Mutating a minibinder against glycine cleavage system H protein

Target, glycine cleavage system H protein: MTRDDLLYSKEHEWLSTDGTGTATVGITDYATQELGDVVFVSLPQVGQQVSAGTAIGEVESTKSVSDLFSPVSGTVTEVNEKLAEAPELVNSDPFGQGWLFKVEYTEEPTDLLGRQEYLALTAD

Starting minibinder, 91 residues: GRLDVELLSKVELSDGFTHLTVRIRDTDILINILYRVEDDEVRELRVFIKPPNGEWIAYRGRVRGENFVPVTVDGIRISYDSYLDIVERLR

Predicted complex (target, then binder):
Amino acid sequence: MTRDDLLYSKEHEWLSTDGTGTATVGITDYATQELGDVVFVSLPQVGQQVSAGTAIGEVESTKSVSDLFSPVSGTVTEVNEKLAEAPELVNSDPFGQGWLFKVEYTEEPTDLLGRQEYLALTAD
Amino acid sequence: GRLDVELLSKVELSDGFTHLTVRIRDTDILINILYRVEDDEVRELRVFIKPPNGEWIAYRGRVRGENFVPVTVDGIRISYDSYLDIVERLR
């Protein structure tokens, strides 16, 4: 997958879907630059119901704690267990090994941005 | 009484911080320790404990003190002195 194929939230999350109703969620490189070195990630539970725009976890850096949101409503099907041991993957590979969780959704996500719209948001 | 731990990760970060991840040997208990040393003393300590069955337990303090209440996880007592001992052994 490429960054041009992702959808983005105003909360600086990315969402990747293959059109089958399952999405992978992470945070963007912009978010990691703003946060600094990530040291702890609180992820939702597998089986948890999540709603778009509701805080479901946290990302903590050396400097700050930020809420983690889901960009889509649905049921969490998978979480990245590696982040318990290696949260720095969020900084080093935010769009790959730093993925956070997967959601099975039945309602198409709304209010998400394409890559160009997102870049315009973070550029000001 | 020292905890027997296995080092899983040690990462040097900006501003003098170090992030350690250890497992208490022969358990599924993880301890994440973020610490900063200044003048050979630990000046900041944040700890996140992942018990095998339950939510993370988080402790934060620039200066040691009352916010590091001892906990027992699966019969294992873990305290402020435990975190300092792990740091001293692995730093």

The site spans target strand residues V39, F40, E58, E60 and S61, loop residues D37, V38 and T62, and a helical patch of A84, E85, P87 and E88. The binder faces this partly hydrophobic, partly acidic surface with five strands and a loop.

All structures and binding effects here are computed predictions, not measurements. Each variant is made from, and compared with, the best design so far, called the template.

Problem 1. Binder A58, on strand 5, has no steady contact with the target. What does A58V do?

Solution. The modelled interface improves greatly, and A58V enters the template. Valine reaches target F40, probably covering a nonpolar surface that alanine is too short to touch.

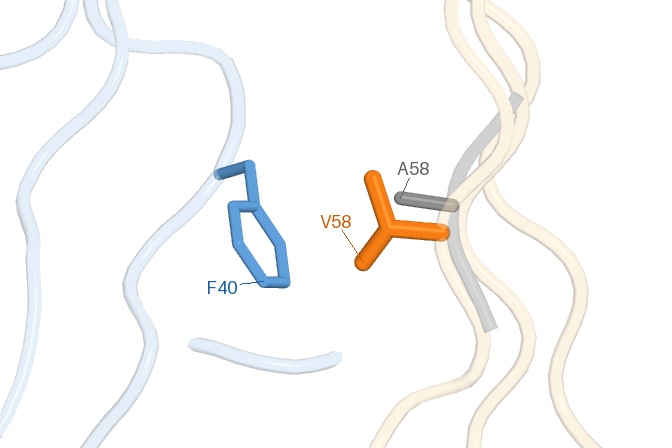
A58V beside target F40, with the old side chain gray, the new one orange and target residues blue. The close-ups each come from a single predicted structure, whose polar contacts are dashed; the text follows the consensus of the predictions, so the two can differ.

Problem 2. Binder N32, on strand 3, hydrogen-bonds to the backbone of target A84. How does N32R fare?

Solution. The predicted loss is large. Arginine bonds to the target's E85 backbone instead and touches P87, while binder H19 loses its hydrogen bond and P87 contact, and binder L8 leaves E85. The longer side chain may disturb its neighbours.

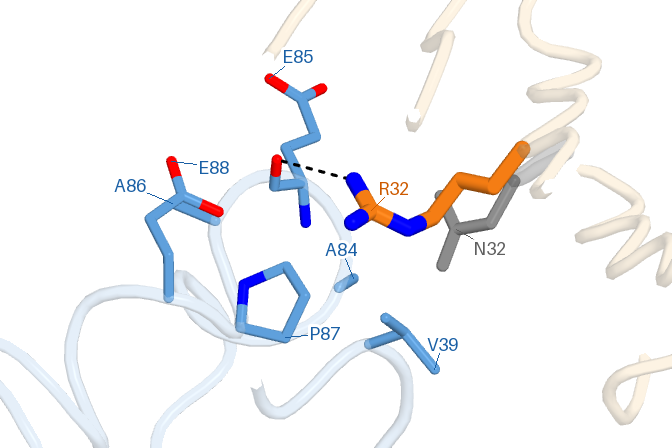
N32R with target V39, A84, E85 and P87.

Problem 3. On strand 4, binder R46 forms a salt bridge with target E60, bonds to the S61 and T62 backbones and rests against T62. Binder F48 lies against target F40 and E60. What follows from R46F with F48H?

Solution. The predicted effect is strongly negative, and the binder cannot be placed reliably. This pair alone does not show which mutation is responsible.

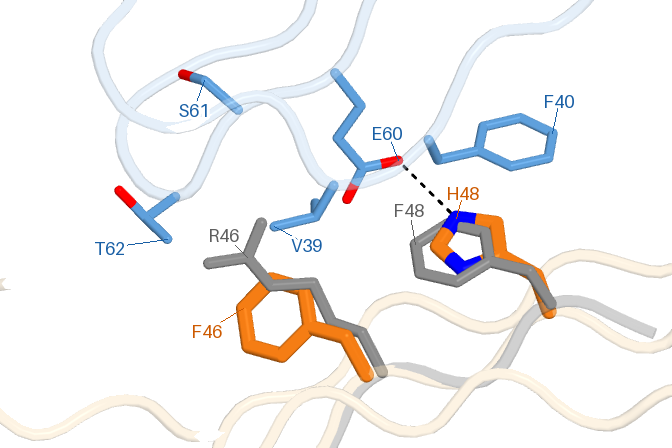
R46F and F48H with target F40, E60, S61 and T62.

Problem 4. What if R46V replaces the binder arginine that engages target E60, S61 and T62?

Solution. This variant is far inferior by the score. The binder sits differently, and valine only grazes target T62. Losing the salt bridge and backbone bonds is the likely cause.

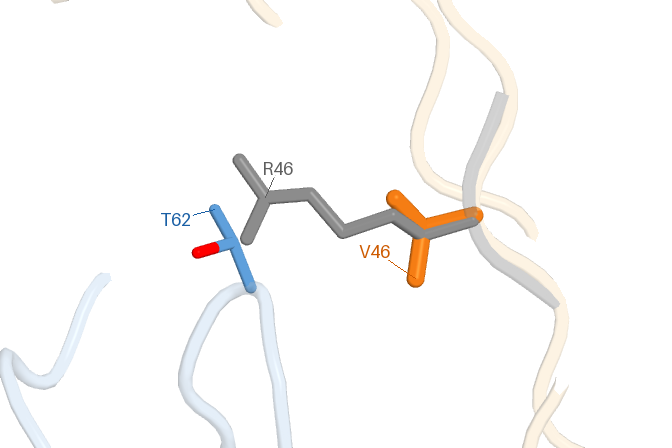
R46V near target T62, with the old binder laid onto the new pose.

Problem 5. At the same position, facing target E60, S61 and T62, what does R46F do alone?

Solution. The modelled interface deteriorates sharply, with no dependable placement. R46F is thus damaging without F48H, and bulk apparently cannot replace arginine's charge and hydrogen bonds.

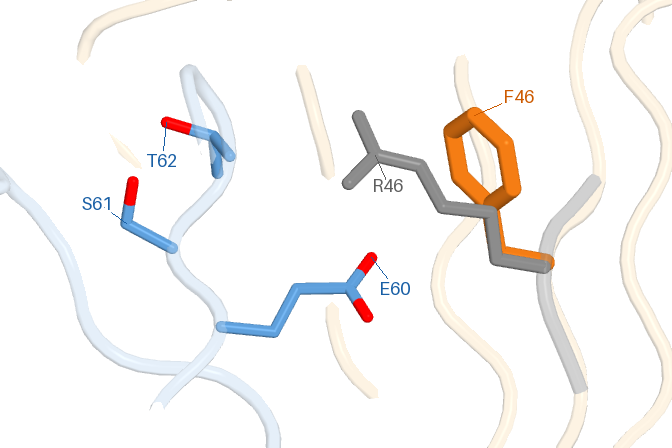
R46F laid onto the earlier pose, with target E60, S61 and T62.

Problem 6. Binder H19, on strand 2, bonds to the backbone of target V39 and touches V39 and P87. What is the effect of H19I?

Solution. There is a predicted loss. Isoleucine keeps only the nonpolar contact with V39, and binder L34 parts from target T62. Its shape, branched close to the backbone, may compensate poorly for histidine's lost contacts.

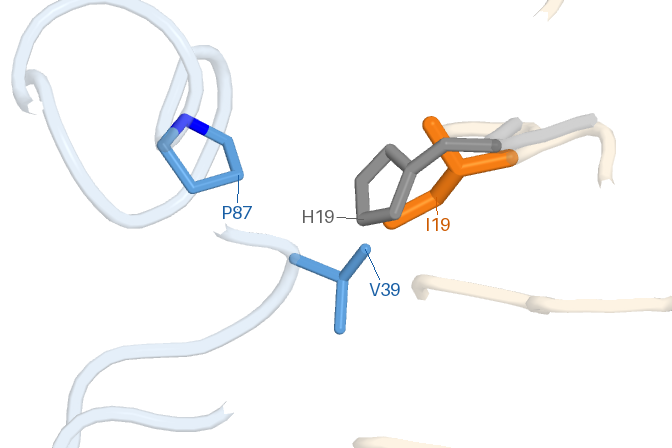
H19I with target V39 and P87.

Problem 7. N32L changes the binder residue bonded to the backbone of target A84. What happens?

Solution. The predicted effect is very negative, and the binder's position becomes uncertain. Leucine is close to asparagine in size but lacks its amide, which suggests that the hydrogen bond matters.

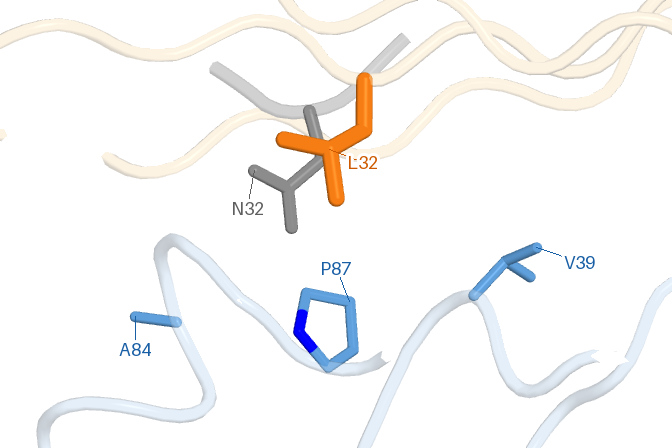
N32L with target V39, A84 and P87.

Problem 8. Binder H19 contacts target V39 and P87, while binder loop residue E55 just brushes target Q45. How does H19K with E55L compare?

Solution. By the score, it is much inferior. Lysine touches P87 but loses V39, and leucine still only brushes Q45. Target T62 gains a bond from binder S14 and loses binder L34. H19K seems the likelier cause, though it is not isolated.

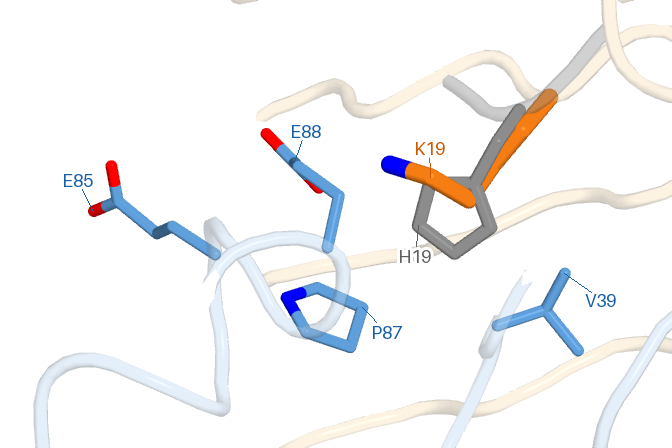
H19K with target V39, E85, P87 and E88.

Problem 9. Binder H19 and N32 bond to the target backbone at V39 and A84, respectively. What do H19L and N32A do together?

Solution. They bring a large predicted loss and no trustworthy pose. Neither new side chain can hydrogen-bond. The earlier results at position 32 cast suspicion on N32A, without proving it responsible.

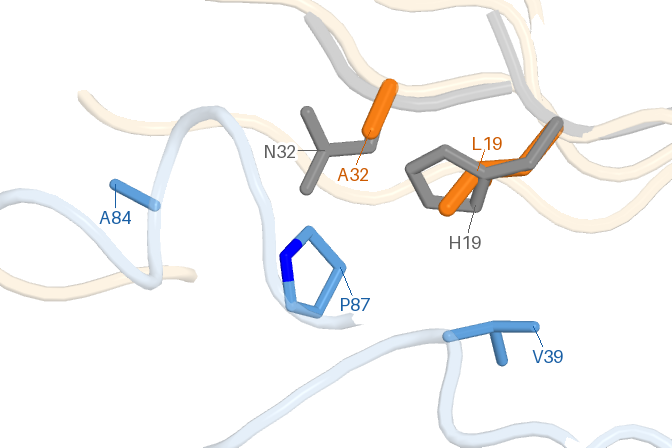
H19L and N32A laid onto the earlier pose, with target V39, A84 and P87.

Problem 10. On strand 1, binder V11 scarcely reaches target E88, and binder L13 leans on target D37. What comes of V11R with L13A?

Solution. The modelled interface deteriorates greatly. Yet arginine bonds to the target's V38 backbone and pairs with E88, and alanine still touches D37. Binder S14 gains a bond to target T62, while binder T21 loses its packing against target E85. These contacts do not explain so large a loss.

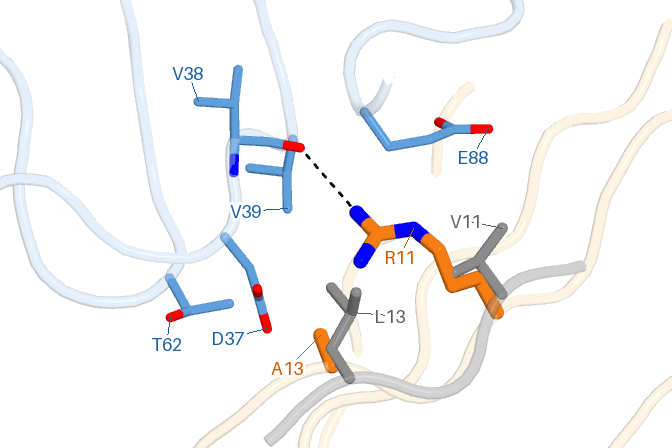
V11R and L13A with target D37, V38, T62 and E88.

Problem 11. Binder W56, in a loop, rests against target F40 and A84. How does W56I fare?

Solution. A large predicted loss follows, and no reliable arrangement emerges. Isoleucine is probably too small to span both target residues as tryptophan's rings do.

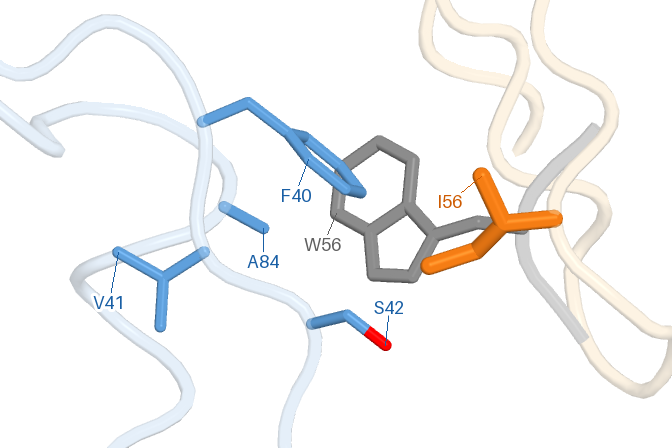
W56I with target F40, V41, S42 and A84.

Problem 12. Binder V11 makes only a glancing contact with target E88. What does V11R do by itself?

Solution. The predicted effect is positive, and V11R joins A58V in the template. Arginine lies along E88, forms a salt bridge with it and bonds to the target's V38 backbone, plausibly explaining the gain. The loss in Problem 10 therefore points to L13A, at least alongside R11.

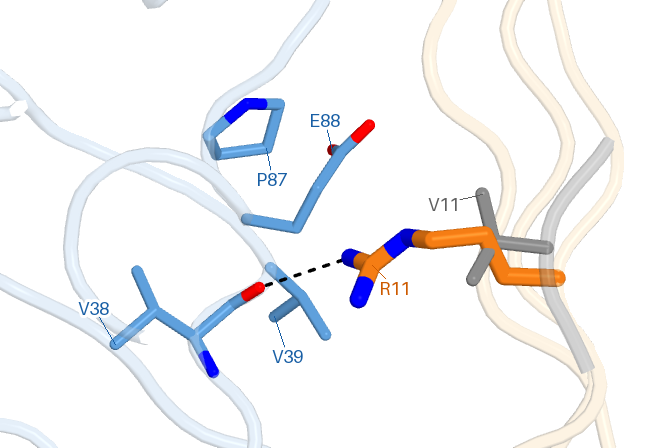
V11R with target V38, V39, P87 and E88.

Problem 13. Binder F48 sits against target F40 and E60. What is the result of F48H alone?

Solution. The variant is inferior by the score. Histidine keeps the F40 contact and hydrogen-bonds to E60, and binder R60 now touches target V65. The new bond apparently does not repay the loss of a larger, nonpolar ring.

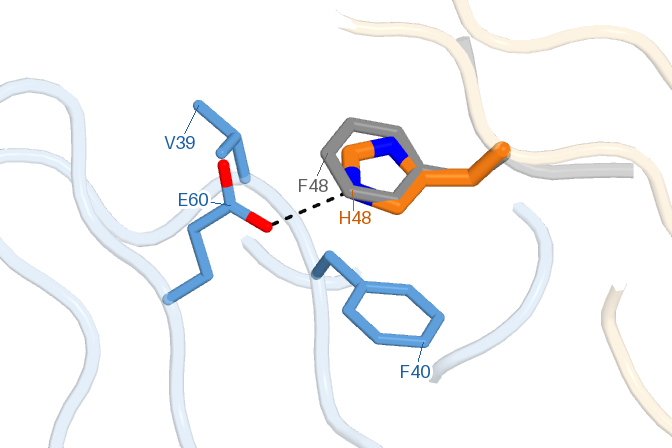
F48H with target V39, F40 and E60.

Problem 14. On strand 2, binder F17 touches target T62, and binder H19 touches and bonds to target V39. What about F17N with H19W?

Solution. The predicted effect is strongly negative, leaving the pose unresolved. Removing the ring at 17 or crowding position 19 could each contribute.

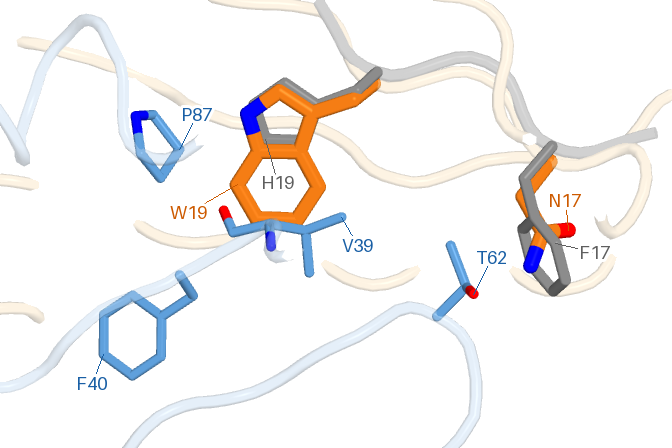
F17N and H19W laid onto the earlier pose, with target V39, F40, T62 and P87.

Problem 15. At the same positions, facing target T62 and V39, what do F17Y and H19L do?

Solution. The modelled interface improves, and both mutations are carried forward. Tyrosine keeps the T62 contact, and leucine lies against V39 without histidine's backbone bond. That bond is evidently dispensable here, but the contacts neither explain the gain nor assign it to one mutation.

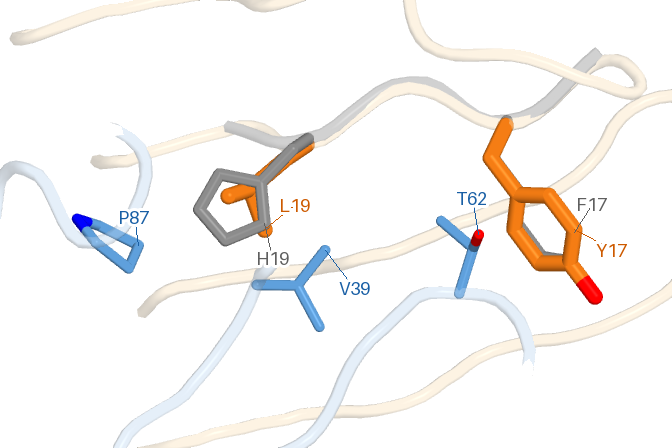
F17Y and H19L with target V39, T62 and P87.

Problem 16. Binder R11 engages target V38 and E88, and binder Y17 rests on target T62. How does R11K with Y17K compare?

Solution. It is far inferior by the score. K11 touches E88 but loses the salt bridge and the V38 bond. Binder K17 and D15 bond to T62, while binder T21 no longer lies against target E85. Losing arginine's forked tip, the aromatic ring, or both may be responsible.

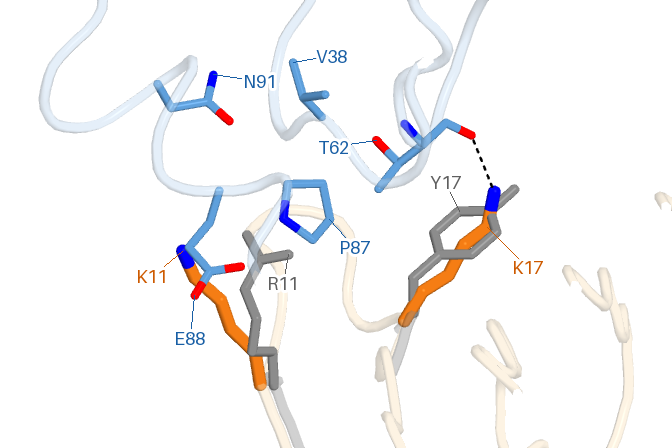
R11K and Y17K with target V38, T62 and E88.

Problem 17. Binder L30, on strand 3, touches target A84 and E85, while binder R11 holds target V38 and E88. What follows from L30R with R11V?

Solution. The predicted loss is large. R30 forms a salt bridge with E85 but leaves A84, and V11 hardly reaches E88. Binder L19 gains target P87, and binder L13 loses target T62. Undoing V11R probably contributes, and the effect of L30R alone is unknown.

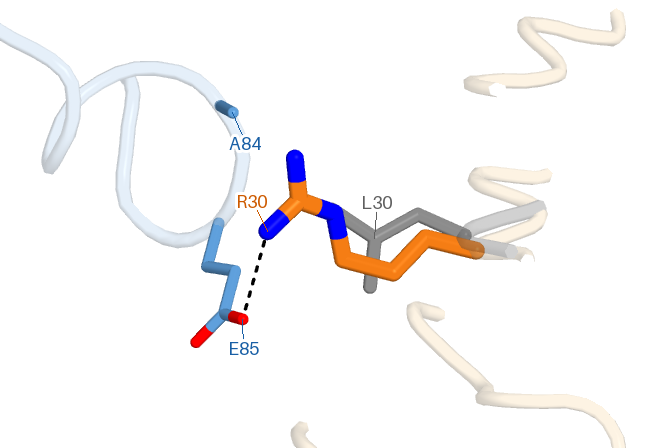
L30R with target A84 and E85.

Problem 18. Binder F48 contacts target F40 and E60, and binder R60, on strand 5, forms salt bridges with target E58 and E60. What do F48S and R60M do?

Solution. The modelled interface deteriorates severely, and the binder has no well-defined position. The variant removes both an aromatic surface and a positive charge, and either could matter.

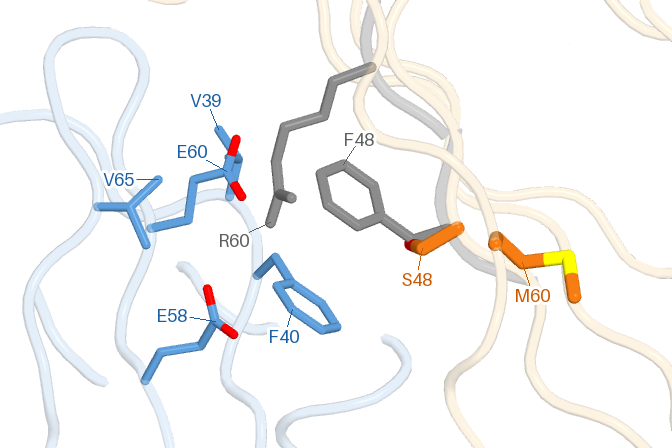
F48S and R60M laid onto the earlier pose, with target F40, E58 and E60.

The best design is the variant from Problem 15, carrying V11R, F17Y, H19L and A58V. It is far superior to the start by the score, and its interface is predicted with confidence.

Final sequence: GRLDVELLSKRELSDGYTLLTVRIRDTDILINILYRVEDDEVRELRVFIKPPNGEWIVYRGRVRGENFVPVTVDGIRISYDSYLDIVERLR

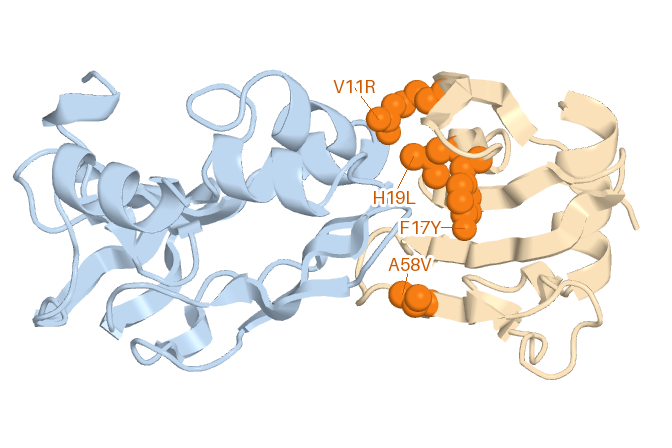
The final complex, with the target pale blue, the binder pale orange and side chains that differ from the start as orange spheres.

Around target V39 and F40, the predictions favor nonpolar cover from the binder: valine at 58, large aromatics at 48 and 56, and leucine at 19. That leucine is supported only in combination with tyrosine at 17, which faces target T62.

At the acidic edges, they favor arginines that reach both a carboxylate and the backbone: binder R46 for target E60, S61 and T62, and binder R11 for target E88 and V38. They also favor keeping binder N32 for the target's A84 backbone and binder L13 beside target D37. Binder S14, R23 and R60 add polar contacts, though none is tested alone.

The predictions argue against hydrophobic replacements at 46, leucine or arginine at 32, isoleucine at 19, and smaller side chains at 13, 48 or 56. An added hydrogen bond or salt bridge does not ensure a predicted gain when existing contacts are given up for it.